Student: What surface does the binder cover on this target, an Acetobacteraceae acyl-CoA thioester hydrolase?

Tutor: It covers an exposed strand edge and the helix beside it. A binder strand pairs with that edge, and a binder helix rests on the target helix. All structures here, and all gains, losses and ties, are computational estimates rather than measurements.

Student: The target sequence is MPRHHRATYRVYYEDTDALGVMYYAQYLAYAERGRTEALRTEGASVAEMVRLHGCGFVVRHVSLDCLKPVVLDDLITVVSGVTALGGATVKLNQILERDGVAVARLEVTLACVRPNGSPTRIPQRWREVLEGMRSGE

The 70-residue starting minibinder is HKRRRLRRYRIRARRSTSFLTIVELVLAMLPPAPRGHPTLDIDFDVRSGVAFVRVRLPDETFEFLVPLAD

Modelled complex:
Amino acid sequence: MPRHHRATYRVYYEDTDALGVMYYAQYLAYAERGRTEALRTEGASVAEMVRLHGCGFVVRHVSLDCLKPVVLDDLITVVSGVTALGGATVKLNQILERDGVAVARLEVTLACVRPNGSPTRIPQRWREVLEGMRSGE
Amino acid sequence: HKRRRLRRYRIRARRSTSFLTIVELVLAMLPPAPRGHPTLDIDFDVRSGVAFVRVRLPDETFEFLVPLAD
Repeated sequence: MPRHHRATYRVYYEDTDALGVMYYAQYLAYAERGRTEALRTEGASVAEMVRLHGCGFVVRHVSLDCLKPVVLDDLITVVSGVTALGGATVKLNQILERDGVAVARLEVTLACVRPNGSPTRIPQRWREVLEGMRSGE
Repeated sequence: HKRRRLRRYRIRARRSTSFLTIVELVLAMLPPAPRGHPTLDIDFDVRSGVAFVRVRLPDETFEFLVPLAD
């Protein structure tokens, strides 16, 4: 049972400035894709959660530590793990790696919400997948 | 000064504006990054039609009040 999920992406021109350096916002975008893929790979896609339960995840907090620049044509791996799981909330640590070396670290807090924005309990199947992603005991 | 400076901004956005778009607007208002590698700590809170974004850099903190309107 994996505790961390890995997803690998190529950095394209659209992600970078005129000098080929990736925009800070794109770190957040790739991190989002990585954690979304973690759920989909385990049979618990976010689209299905919306369809079956009428709820979805929104970001409440993100911390981004940029350790090294990311540039055009880099191959980065988003490594995602869960550090805390509450009734309506989940906290994740995410690492962006290039060639096995961390280039960025993120801490993310998501909340499960109804269409009106009110918190709601994470549905059981998604909770089980997220619990399987917990790092450390 | 040794203390971290605090700067505050007010930016209007549509209610439909996504988290990433709000972050892009905020990051565009920051000074160009130095050659060092900044740590960005971004708090995003949406309540009562307002998003609050705080960005902490080593020497400066920016706070953005973003009213969401249609």

Does the binder substitution L30V sacrifice binding strength?

Tutor: No, predicted strength improves, and this variant becomes the parent sequence. Neither side chain at this loop position touches the target steadily, so the effect is presumably indirect. Binder V23 gains contact with target A25 and binder P38 with target C66, while some other contacts lapse.

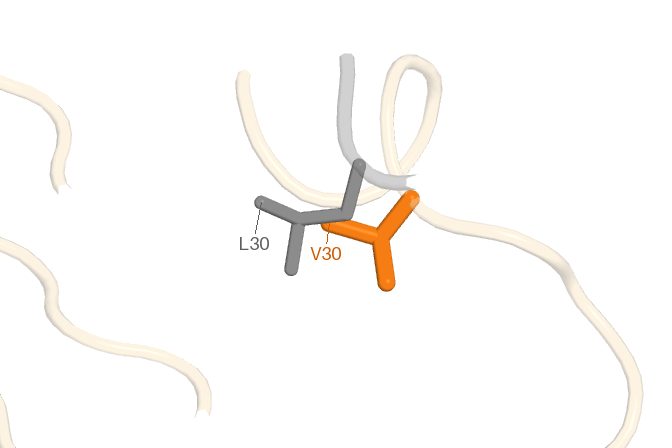
L30V has no target residue close enough to draw; close-ups show old side chains in gray, new ones in orange and target residues in blue. Only one of the repeated predictions is pictured each time, with dashes for its possible hydrogen bonds; only those that persist from model to model count as bonds in the text.

Student: If the E24R+L40I variant were made, would it lose grip?

Tutor: No, its modelled grip tightens, so both substitutions stay. On the binder helix, E24 only grazed the target, whereas R24 packs against target A25 and hydrogen-bonds to Q26. On the strand, I40 keeps leucine's contacts with target L64 and adds Y24. Longer polar reach or better hydrophobic fit could be responsible.

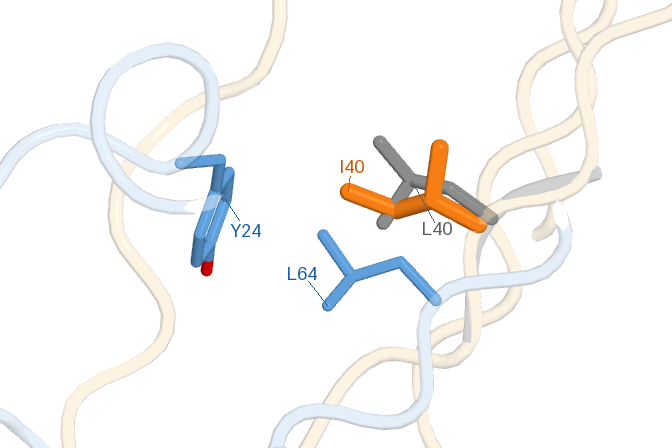
L40I is shown with target Y24 and L64.

Student: Tell me plainly whether D41E helps or harms binding.

Tutor: Neither, by prediction, so the parent sequence stands. Binder D41 hydrogen-bonds to target S63, while the longer glutamate only brushes V62 and S63. That bond seems dispensable.

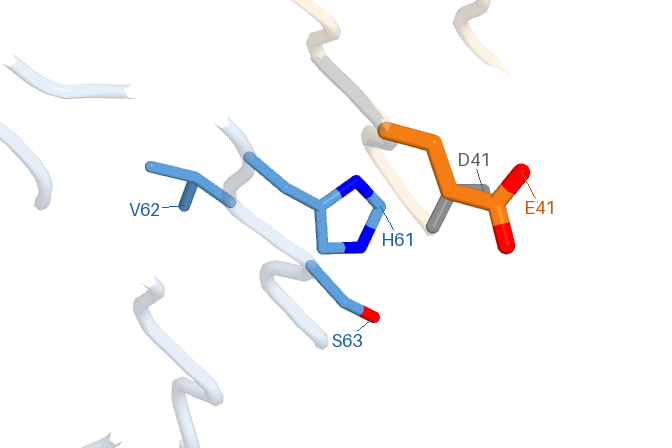
D41E is shown with target H61, V62 and S63.

Student: Would T39H+F44L bind any differently from the parent sequence?

Tutor: Essentially no differently in the model, and neither is kept. Binder T39 hardly engaged the target; histidine hydrogen-bonds to target S63 and D65, though binder D41 loses its own bond to S63. L44 retains phenylalanine's backbone pairing with target R60. Polar bonds along this face may simply trade off.

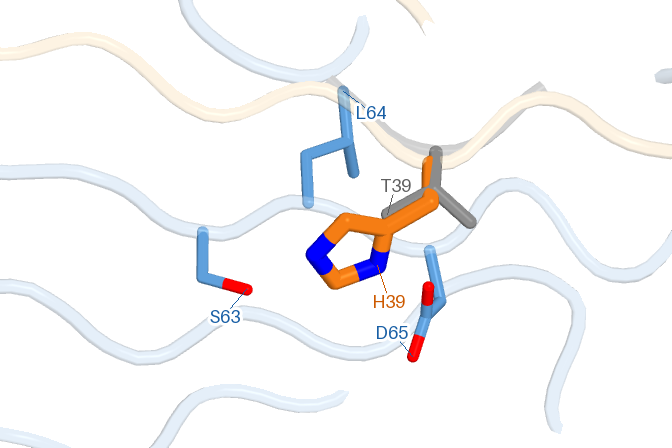
T39H is shown with target S63, L64 and D65.

Student: Does P38E+I42M push affinity up or down?

Tutor: Down, the prediction says, so both are dropped. Binder E38 hydrogen-bonds to target Y24 but gives up proline's packing against Y24 and C66. M42 adds contact with target L28 and V62, while binder L20 loses L28. A charge may suit the nonpolar patch around position 38 poorly, but either substitution could be at fault.

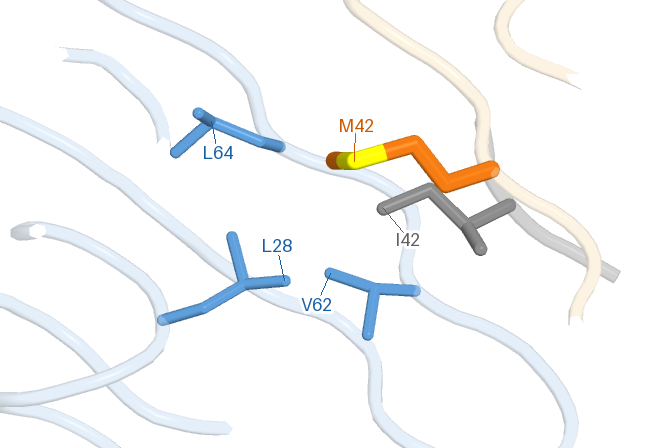
I42M is shown with target L28, V62 and L64.

Student: Does P38F+D41E cost binding strength?

Tutor: No, computed strength rises, and both join the parent sequence. Binder F38 keeps proline's contacts with target Y24 and C66 and reaches Y27 too. E41 again gives up the bond to target S63. Since D41E alone was neutral, the gain probably comes from the phenyl ring settling against the target's tyrosines.

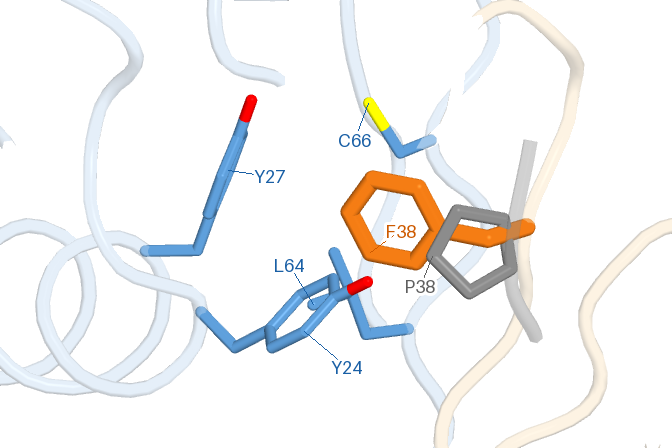
P38F is shown with target Y24, Y27, L64 and C66.

Student: Would F44N loosen the grip?

Tutor: No, the expected grip stays the same, and it isn't adopted. Asparagine keeps the backbone pairing with target R60, packs against it and hydrogen-bonds to the backbone of V59. However, binder V23 and R24 lose packing on the target helix, perhaps cancelling any benefit.

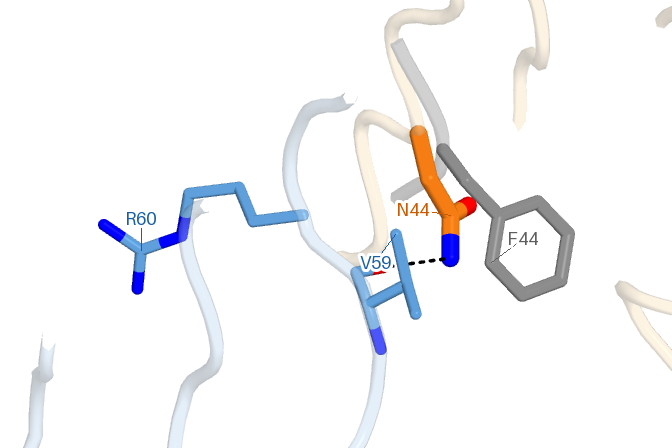
F44N is shown with target V59 and R60.

Student: Does F38Y help or harm?

Tutor: It harms predicted binding greatly, so F38 stays. Tyrosine still touches target Y24 and C66 but loses Y27. I infer that its added hydroxyl, which needs room and a polar partner, keeps the ring from seating as before.

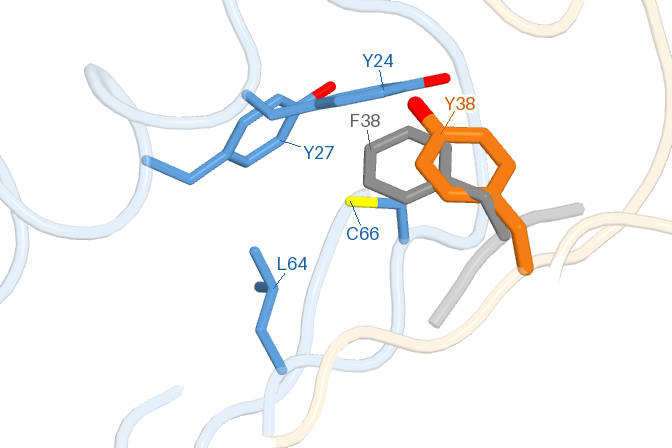
F38Y is shown with target Y24, Y27, L64 and C66.

Student: Would R24E+F38Y bind differently from the parent sequence?

Tutor: Yes, far more weakly in the model, and it is discarded. Binder E24 still touches target A25 but lacks arginine's bond to Q26, and binder Y38 again misses target Y27. F38Y alone already causes a large drop, so this says little about R24E.

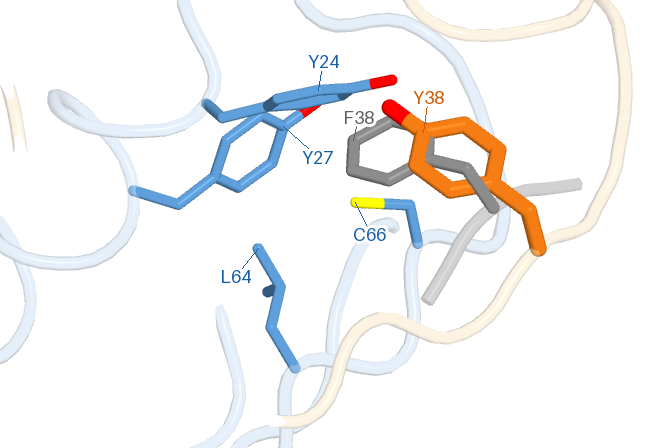
F38Y, from the paired variant, is shown with target Y24, Y27, L64 and C66.

Student: I'd welcome your opinion on which way A51I moves affinity.

Tutor: Up, as computed, and it is carried forward. Neither residue on this neighbouring binder strand contacts the target steadily. Yet binder H37 gains backbone pairing with target C66, and binder F38 reaches target L64. Isoleucine favors strands and may steady the binder's sheet, though that is an inference.

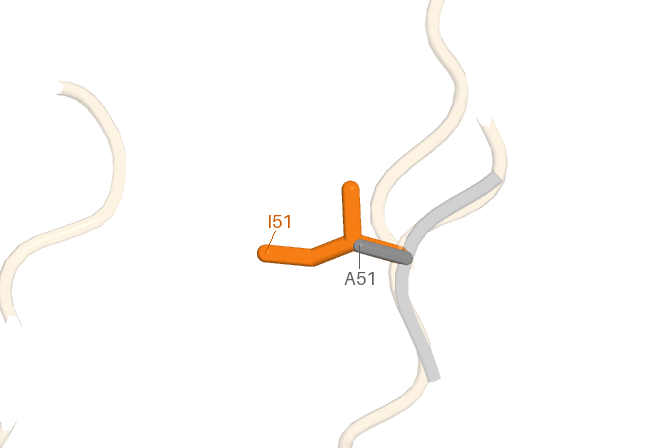
A51I is shown with no target residue near enough to draw.

Student: Does P31M+F44Y sacrifice strength?

Tutor: Yes, predicted strength falls, so neither is retained. The backbone of binder P31 hydrogen-bonds to target Y24; M31 makes no lasting contact, and nearby binder A33 lets go of Y24 too. Y44 preserves the backbone pairing with target R60. Losing proline's stiffness may unsettle the loop, though the pair doesn't isolate that.

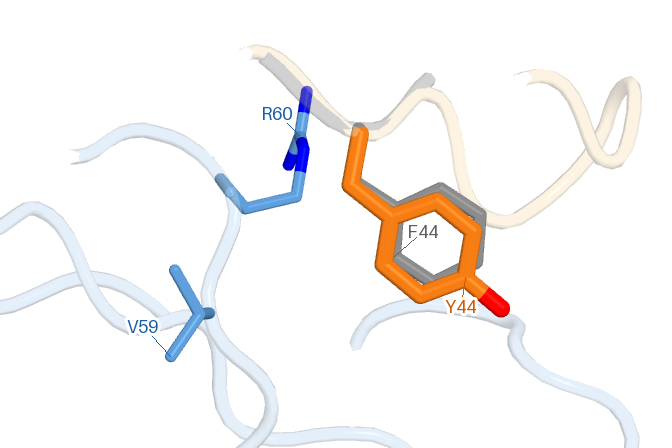
F44Y is shown with target V59 and R60.

Student: Would the E41I+V46T variant lose grip?

Tutor: No, its modelled grip is unchanged, as is the parent sequence. Like glutamate, binder I41 only skims the target strand. T46 gives up valine's packing on target G117 and just brushes R60. Neither position seems demanding.

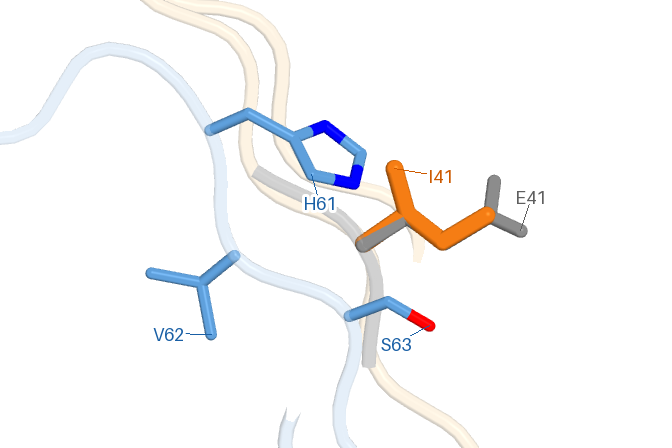
E41I is shown with target H61, V62 and S63.

Student: Plainly, is F38L+D43S a help or a harm?

Tutor: A predicted harm, so it is set aside. Binder L38 holds target Y24 and C66 but loses Y27 and L64, and S43 lacks aspartate's hydrogen bond to target H61. Leucine may be too small to span the patch, although either loss could matter.

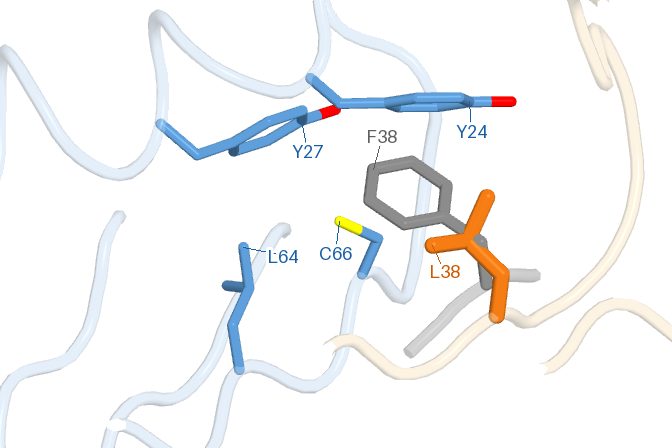
F38L is shown with target Y24, Y27, L64 and C66.

Student: Would L57P change how strongly it binds?

Tutor: Yes, computed binding is much weaker, so L57 stays. That leucine only grazes target Y24, and proline has no steady contact. But binder A33, H37 and F38 lose contacts with target Y24, C66 and Y27, respectively. Proline lacks a backbone NH and may distort the binder strand that supports the interface.

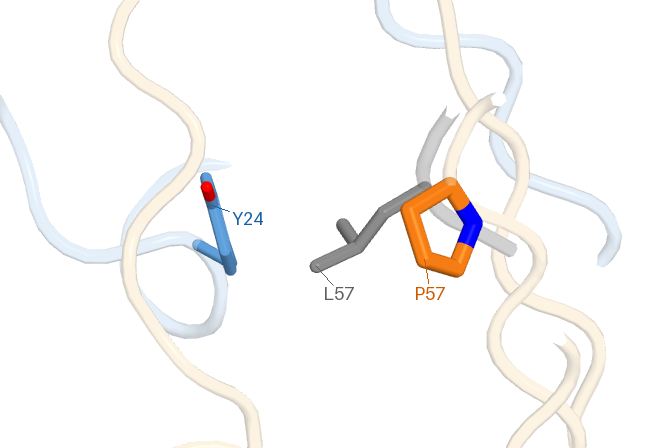
L57P is shown with target Y24.

Student: Does F44Y by itself push affinity up or down?

Tutor: Neither direction, the model suggests, and it isn't kept. Both aromatic residues pair with target R60 through the backbone, with no steady side-chain contact. This points to P31M as the likely cause of the earlier pair's decline.

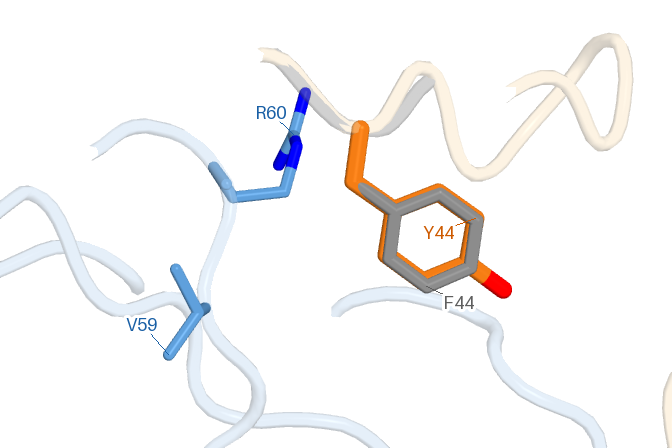
F44Y alone is shown with target V59 and R60.

Student: Does V23M+F44N give up binding strength?

Tutor: No, expected strength improves, making this the parent sequence. Binder V23 scarcely reached target L28, whereas the longer methionine packs against it. N44 again engages target V59 and R60, and binder I42 gains packing on target L28 and V62. F44N was neutral alone, which suggests methionine matters, but that comparison predates A51I.

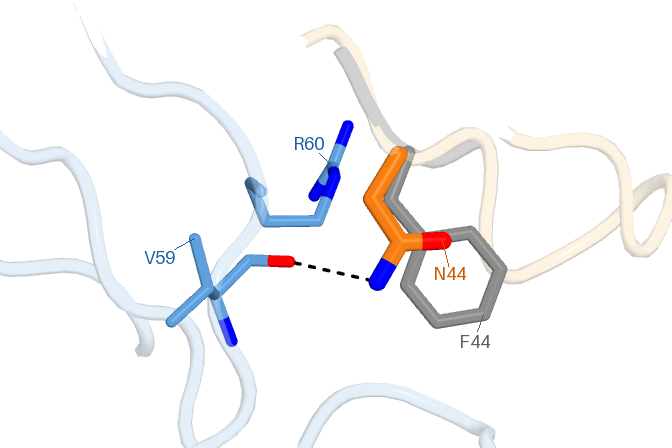
F44N, from the paired variant, is shown with target V59 and R60.

Student: If L20V+V30F were made, would its grip loosen?

Tutor: Yes, sharply in the prediction, so both are rejected. Binder V20 still touches target A29 and binder F30 still touches target Y24, so their own contacts don't explain it. Elsewhere, binder A33 loses target Y24, and binder F38 loses Y27. A bulky ring might displace the loop, or valine might destabilize the helix.

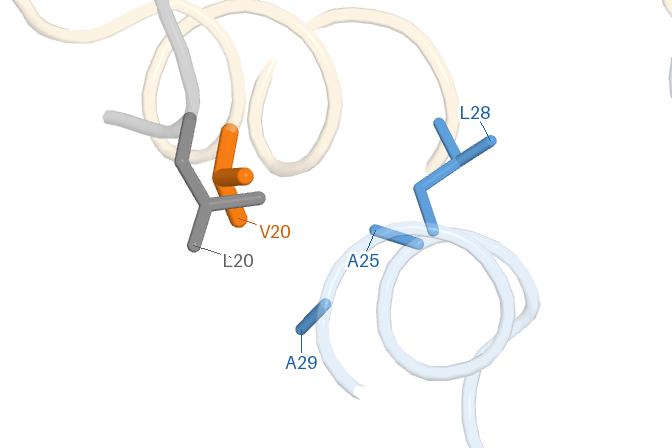
L20V is shown with target A25, L28 and A29.

Student: Which design comes out best overall?

Tutor: The one carrying V23M+E24R+L30V+P38F+L40I+D41E+F44N+A51I, which is predicted to bind far better than the start, with a confidently modelled interface. Its sequence is HKRRRLRRYRIRARRSTSFLTIMRLVLAMVPPAPRGHFTIEIDNDVRSGVIFVRVRLPDETFEFLVPLAD

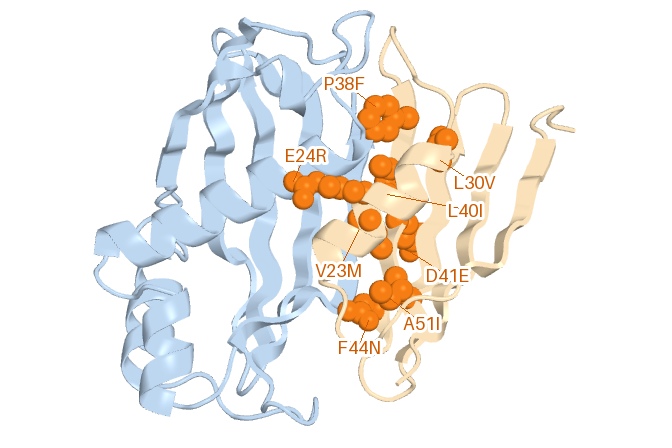
The final complex shows the target in pale blue, the binder in pale orange and side chains that differ from the start as orange spheres.

Student: So what does this target want from a binder?

Tutor: The predictions favor a strand whose backbone pairs with target R60, V62, L64 and C66, with hydrophobic side chains covering the adjacent helix. The clearest preference is phenylalanine at binder 38, against target Y24, Y27, L64 and C66. Binder I40 and I42 extend that cover to target V62 and L28. On the binder helix, the favored design has methionine at 23 against target L28, arginine at 24 reaching target Q26, and leucines at 20 and 27.

They also favor valine at binder 30 and proline at 31 beside target Y24, with isoleucine at 51 in the supporting sheet. Binder 41 and 44 tolerate varied side chains, and extra hydrogen bonds along the strand guarantee nothing. The predictions argue most clearly against tyrosine at binder 38 and proline at 57. From paired substitutions only, they also discourage glutamate or leucine at 38, and L20V together with V30F.